Client: The target is protein ApaG from Bdellovibrio bacteriovorus: MQKTSIPDFQITAKVVYVPSESRPDEGYHFFAYKITITNTGSTPAQLMSRHWVITDALGKKEEVRGPGVVGLQPKIQPGQTFEYDSACPLTTSTGSMVGRYFFVGESGESFSVEVPEFYLIAPLALH

The starting nanobody is: QWQLVESGGGLVQAGGSLRLSCTASGFKNRLLYIGWYRQTAGNEREWVAFIFLLGTAHYADSVKGRFTISRDNAKNTVYLQMNSLKPEDTAVYYCATDEKGFGPSILDADYWGQGTPVTVSS

Backbone model:
Amino acid sequence: MQKTSIPDFQITAKVVYVPSESRPDEGYHFFAYKITITNTGSTPAQLMSRHWVITDALGKKEEVRGPGVVGLQPKIQPGQTFEYDSACPLTTSTGSMVGRYFFVGESGESFSVEVPEFYLIAPLALH
Amino acid sequence: QWQLVESGGGLVQAGGSLRLSCTASGFKNRLLYIGWYRQTAGNEREWVAFIFLLGTAHYADSVKGRFTISRDNAKNTVYLQMNSLKPEDTAVYYCATDEKGFGPSILDADYWGQGTPVTVSS
């Protein structure tokens, strides 16, 4: 029975609301986010694909799947960090994202790493 | 209607520098990234560098340390500063982008400029 590989990755997300790309009066809220992916394990792995579930303030869900991260399939060495920016427009001023990255390890073994849910929150005007 | 307009190409001696510009105008639906690509005669286009909305940049290994991509959001312009140019950098350079946010690979950009030729003589 083959041992399950449990590669160590640390993934963080930093969210920024972008007012200049947003049109709140038209129900368009533009969030940018930076994802940082760090291989904290001892073997390299190649990022192959991603899956996101996006939930808006009304509970509406959308799913996004695709190869890599914006088409890049980096091979991430131990101790190496890969980061990228992306965007999530919403029709509500708040929402959330939760996701998963799919990797192939050095021996060809497939695995995935969850990204814990993070929130997209437009700043409110002064009270 | 959106446009991508490249400029700054030309003839330069090996070891020299050029700065390419790409100005985007028109529709306002995205600027998730703008990328530079190049094509040599008889070959497929290859990506060179791209820059994301928040300024994260990536480079092909062949240009790392020699090329720098930057953006000026006020001018809606992306620059490619090319230093220490080599004859193998001779190509037509294109800027390109995609109109969808989460959408397809940057390697499959939907919108392309007409290209600006760069010739590096030995």

Consultant: All structures and binding effects here are computed predictions, untested by experiment.

Client: Numbering sequentially along each chain, what does H58Y in the binder's CDR2 do?

Consultant: It ranks worse. His58 rests against the target's Phe82 and hydrogen-bonds to the backbone of its Glu83. Tyrosine yields no reliable model of the complex, so I can only infer that the longer ring fits this spot poorly. His58 stays.

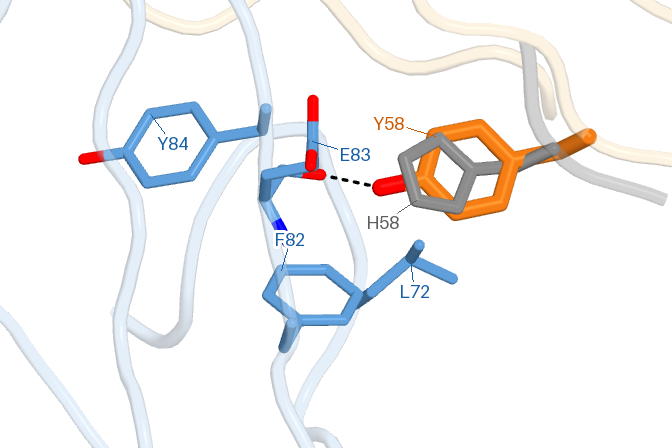
H58Y near target Phe82 and Glu83, with the old side chain gray, the new one orange and target residues blue. Dashes in these pictures mark polar contacts in a single prediction; the text follows the consensus of the predictions, so the two can differ.

Client: What about F52K, in the same loop?

Consultant: It is predicted to bind far more weakly and is dropped. Phe52 covers target Val70, Tyr84 and Asp85, whereas the lysine variant cannot be placed with confidence. Burying a charge on this largely hydrophobic patch is probably costly, even with an aspartate nearby.

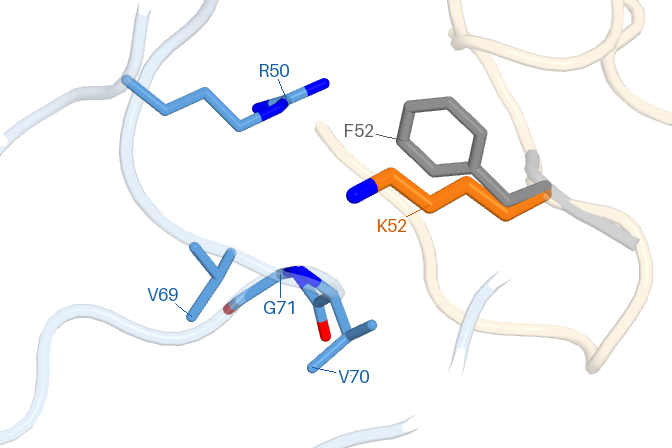
F52K, with the old binder overlaid on the new pose, near target Arg50 and Val70.

Client: And L32R/S105A, in CDR1 and CDR3?

Consultant: The pair comes out behind. Leu32 lies against target Ser86 and Ala87, while Arg32 meets target Phe30 instead. Binder residue 105 only grazes the surface either way. The binder shifts, pulling its Phe50 off target Leu72 and bringing its Arg30 near the like-charged target Arg23. Neither mutation can be blamed alone, and neither is kept.

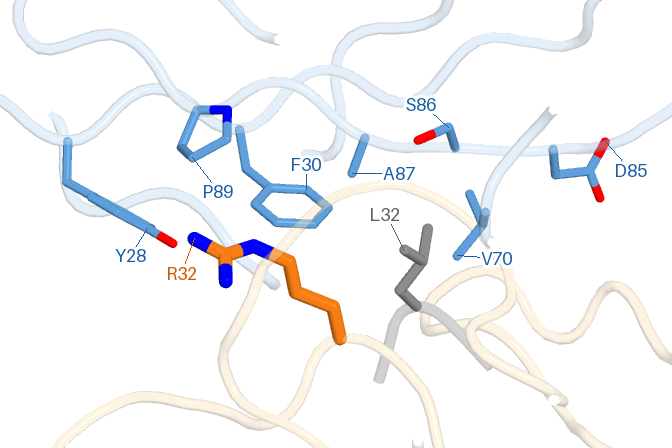
L32R with target Phe30, Ser86 and Ala87.

Client: How does F102L in CDR3 fare?

Consultant: It ranks about the same. Phe102 nestles among target Tyr33, Ile54, Val64, Ala87, Cys88 and Met97; leucine merely brushes target Arg50. In the shifted pose, binder Ser105 gains a backbone hydrogen bond with target Gly71, which may offset the loss. The parent sequence stands.

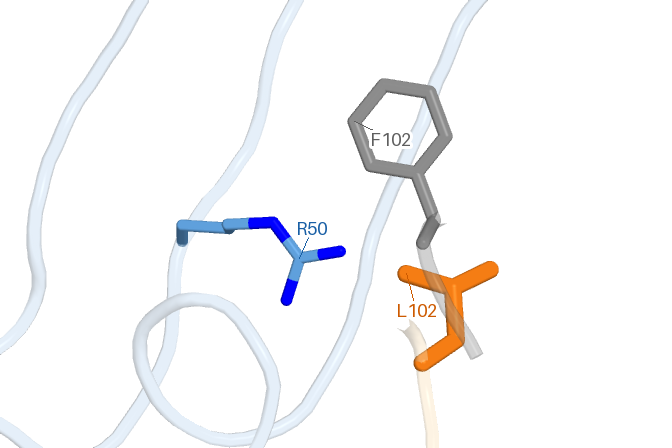
F102L, with the old binder overlaid on the new pose, beside target Arg50.

Client: And F102Y?

Consultant: Again the prediction is essentially level, so Phe102 remains. Tyrosine trades much of the old hydrophobic cluster for packing against target Ala87, Cys88 and Pro89, and its backbone bonds to target Arg50. This position seems to tolerate several arrangements.

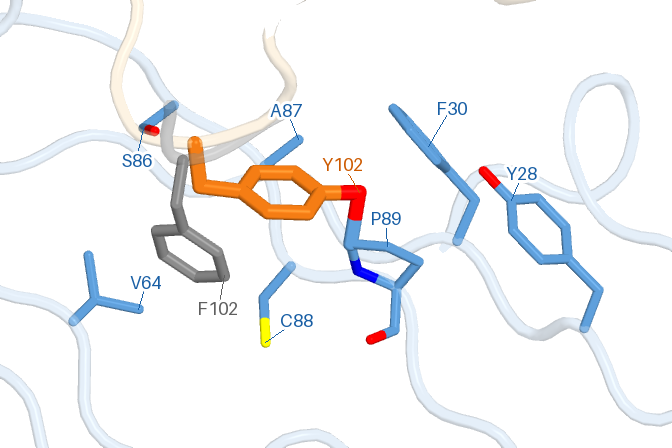
F102Y with target Ala87, Cys88 and Pro89.

Client: What happens with F52Y?

Consultant: It ranks slightly better and joins the parent sequence. The ring still meets target Val70, Tyr84 and Asp85, now reaches Leu72, and hydrogen-bonds to the target backbone at Val69 and Val70. The pose adjusts, bringing binder Tyr33 onto Val70 and binder His58 onto Leu72. Unlike lysine, tyrosine apparently adds polar bonds while preserving the packing.

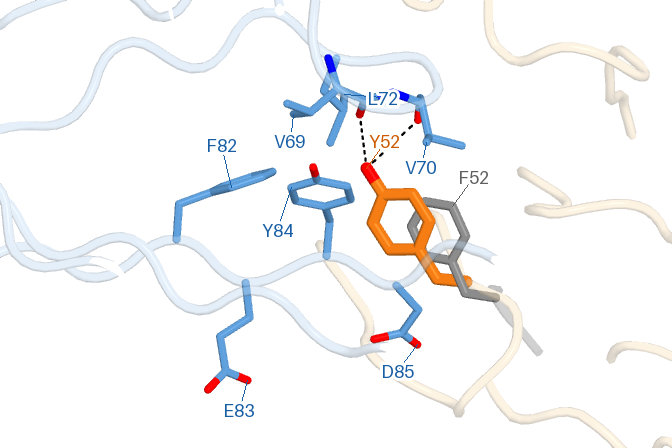
F52Y with target Val69, Val70, Leu72 and Tyr84.

Client: The next step is L32F.

Consultant: That is predicted to diminish binding. Leu32 only skims the target in this parent sequence, and phenylalanine presses on target Asp85, Ser86 and Ala87. But the binder moves: despite new contacts elsewhere, its Leu54 loses a backbone hydrogen bond to Asp85, and its Tyr52 leaves target Tyr84. The bulkier ring may dislodge CDR2, and Leu32 stays.

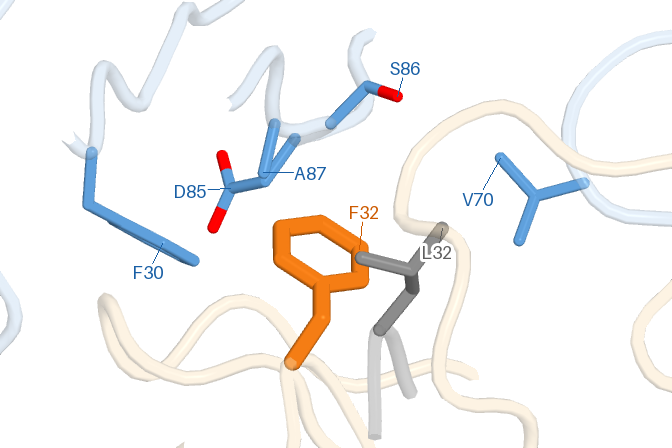
L32F with target Asp85, Ser86 and Ala87.

Client: What does I106M do in CDR3?

Consultant: It probably ranks worse, and is not adopted. Both side chains touch target Leu72, and Met106 adds a backbone hydrogen bond with target Val70. However, the pose changes, and binder Tyr33 and His58 lose their hold on Val70 and Leu72, respectively, which may outweigh the gains.

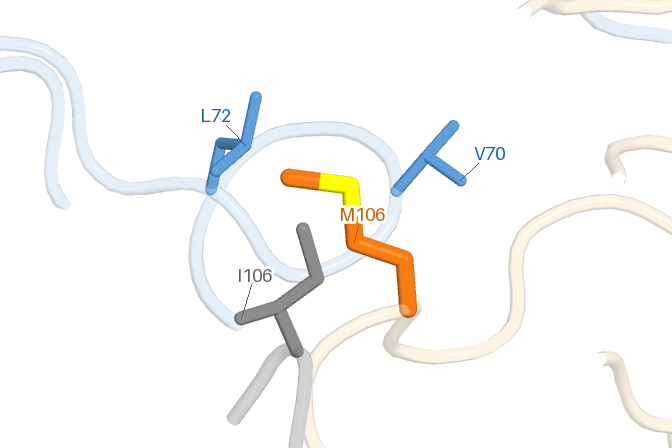
I106M, with the old binder overlaid on the new pose, near target Val70 and Leu72.

Client: And Y33V/L54W, in CDR1 and CDR2?

Consultant: This comes out far behind and is discarded. Tyr33 leans on target Val70, while Leu54 fits against target Ala32 and Asp85 and bonds to the latter through its backbone. The variant has no dependable pose. Valine may be too short or tryptophan too large, but this step cannot separate them.

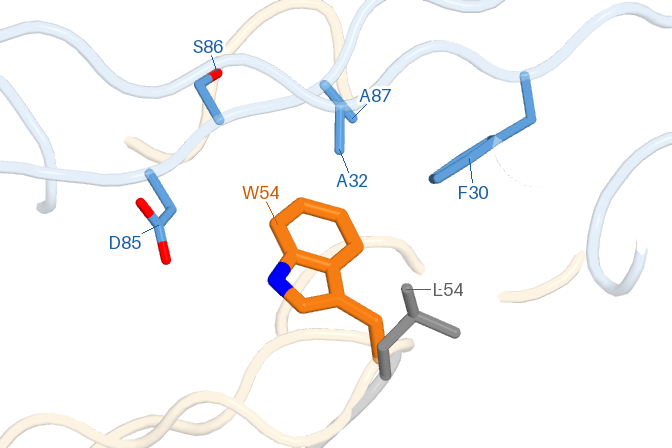
L54W, with the old binder overlaid on the new pose, near target Ala32 and Asp85.

Client: How about Y52L/P104A?

Consultant: It is predicted to bind far more tightly, and both mutations carry forward. Leu52 gives up tyrosine's hydrogen bonds but still sits on target Val70, Tyr84 and Asp85. In CDR3, Pro104 has no lasting contact, and Ala104 lightly touches target Val70 and Gly71. Binder Phe50 gains Val70, and binder Phe102 gains target Ile54 and Cys88. Leucine may fit more snugly, or losing proline may relax the loop; the credit belongs to the pair.

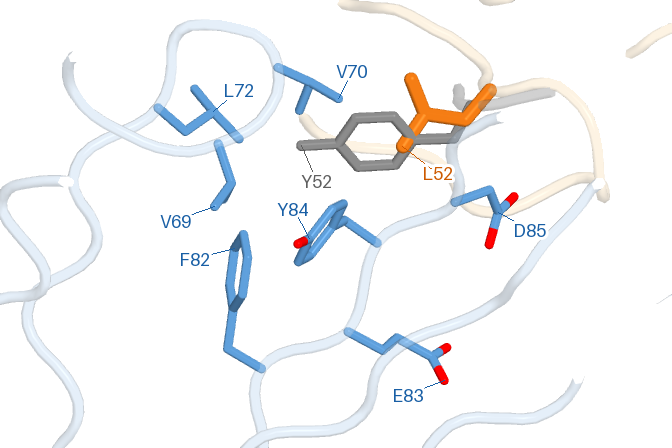
Y52L with target Val70, Tyr84 and Asp85.

Client: What does I106M do on this new parent sequence?

Consultant: It ranks worse, so isoleucine stays. Here Ile106 makes a backbone hydrogen bond with target Val70, while methionine just grazes that loop. Binder Gly55 also loses its bond to target Asp85, although binder Leu53 gains one. Branched isoleucine may hold CDR3 in a more suitable shape.

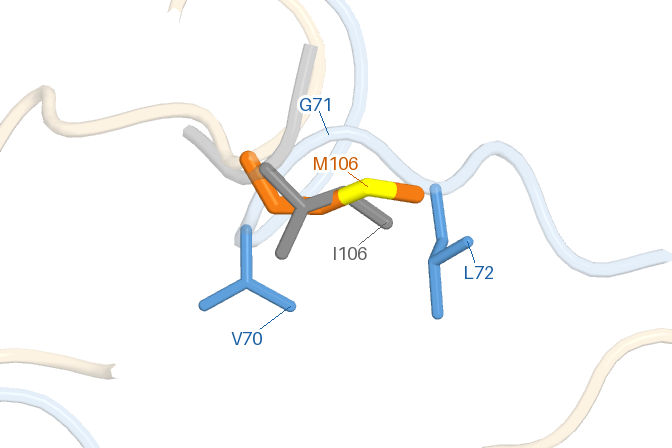
I106M with target Val70, Gly71 and Leu72.

Client: And K28R/L32I, both in CDR1?

Consultant: The ranking hardly moves, and the pair is set aside. Neither lysine nor arginine at 28 engages the target steadily. Ile32 touches target Ser86 and Ala87 more lightly than leucine, while binder Leu53 picks up both, perhaps compensating.

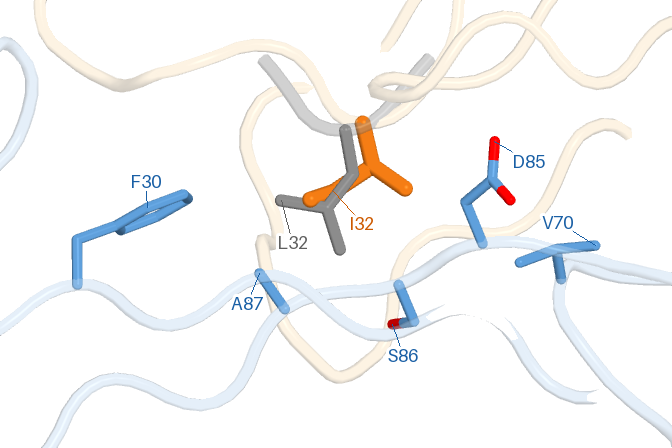
L32I, from K28R/L32I, with target Ser86 and Ala87.

Client: What about L32I alone?

Consultant: It comes out slightly ahead and is kept. Like leucine, Ile32 rests on target Ser86 and Ala87, and binder Leu53 trades target Phe30 for Ser86. A compact aliphatic residue seems to suit this site. The contacts do not explain why the small gain disappears alongside K28R.

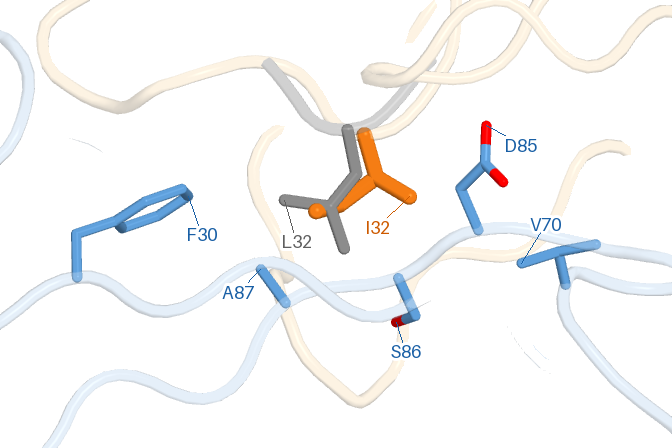
L32I with target Phe30, Ser86 and Ala87.

Client: How does I106N compare?

Consultant: Predicted binding is weaker, so Ile106 remains. Asparagine keeps the backbone bond with target Val70 but loses isoleucine's packing against Gly71, and binder Gly55 again lets go of target Asp85. Together with methionine, this suggests that side-chain shape matters beyond the backbone bond.

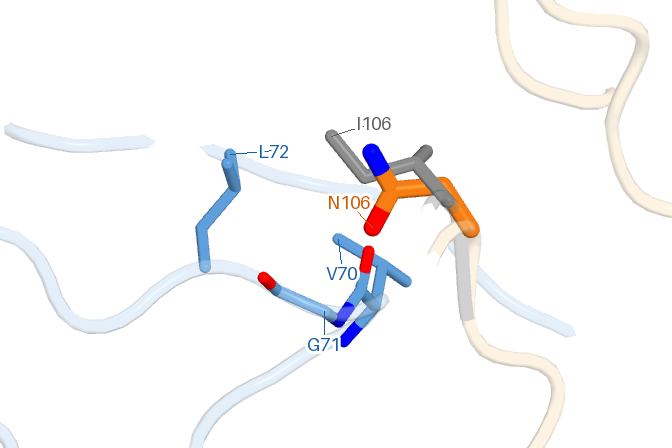
I106N with target Val70, Gly71 and Leu72.

Client: And A104W?

Consultant: It ranks worse and is dropped. Where alanine only brushes the target, tryptophan lies against its Val70 and Ser86 and hydrogen-bonds to Ser86. Yet binder Leu52 loses Val70, Leu53 loses Ser86, and Gly55 loses its bond to target Asp85. The large ring appears to compete with CDR2 for the same surface.

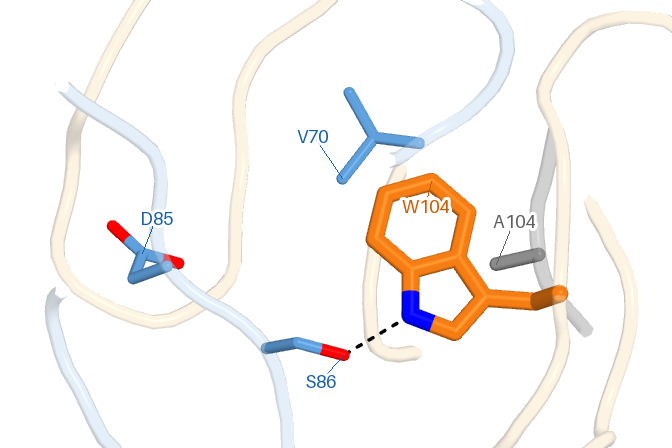
A104W with target Val70, Asp85 and Ser86.

Client: What does R30V do in CDR1?

Consultant: It is predicted to boost binding and enters the parent sequence. Arginine and valine both sit against target Glu21 and Phe30, so the contacts leave the gain unexplained. A small, rigid hydrophobic residue may simply be cheaper to hold there than a long, charged one.

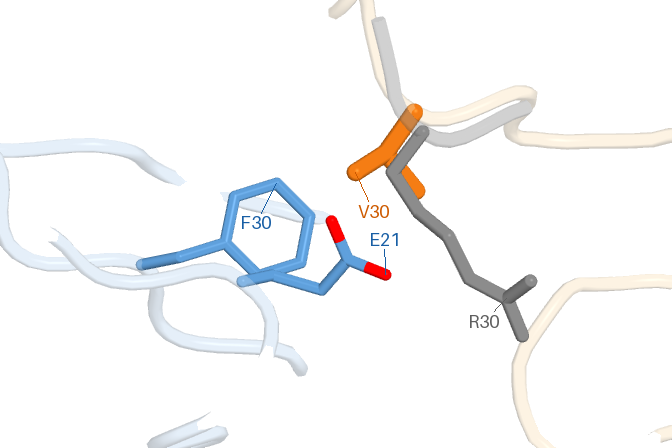
R30V with target Glu21 and Phe30.

Client: Which design is best overall?

Consultant: The one carrying R30V/L32I/F52L/P104A, which ranks far better than the start and has a confidently modeled interface: QWQLVESGGGLVQAGGSLRLSCTASGFKNVLIYIGWYRQTAGNEREWVAFILLLGTAHYADSVKGRFTISRDNAKNTVYLQMNSLKPEDTAVYYCATDEKGFGASILDADYWGQGTPVTVSS

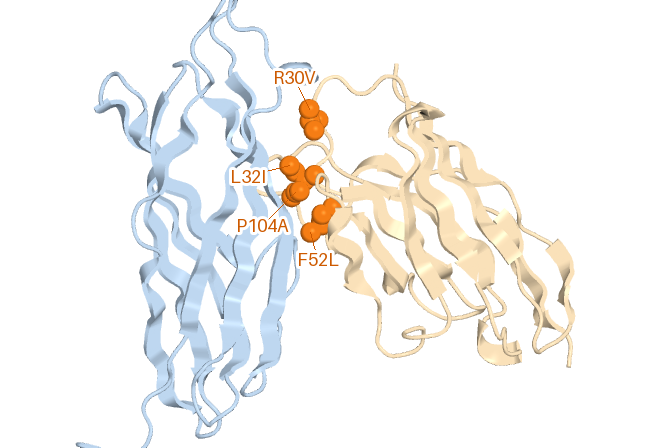
The final complex, with the target pale blue, the binder pale orange and side chains that differ from the start as orange spheres.

Client: So what does this target want from a binder?

Consultant: The predictions favor a CDR2 fastened along the target strand from Phe82 to Asp85. Binder Leu54, Gly55 and Thr56 bond to Asp85 through their backbones, Thr56 also bonds to target Lys34, and His58 to the backbone of target Glu83. Hydrophobic binder residues Trp47, Phe50, Leu52, Ile106 and Leu107 cover the target loop from Val70 to Leu72. Binder Phe102 reaches target Ile54, Val64, Cys88 and Met97, although leucine or tyrosine there ranks similarly.

In CDR1, they favor compact aliphatic side chains: valine at 30 and, narrowly, isoleucine at 32. Leucine at 52 with alanine at 104 is favored as a pair. They disfavor lysine at 52, tyrosine at 58, methionine or asparagine at 106, and the pairs L32R/S105A and Y33V/L54W. Large rings at 32 or 104 also fall behind, gaining contacts of their own while CDR2 loses some it already has.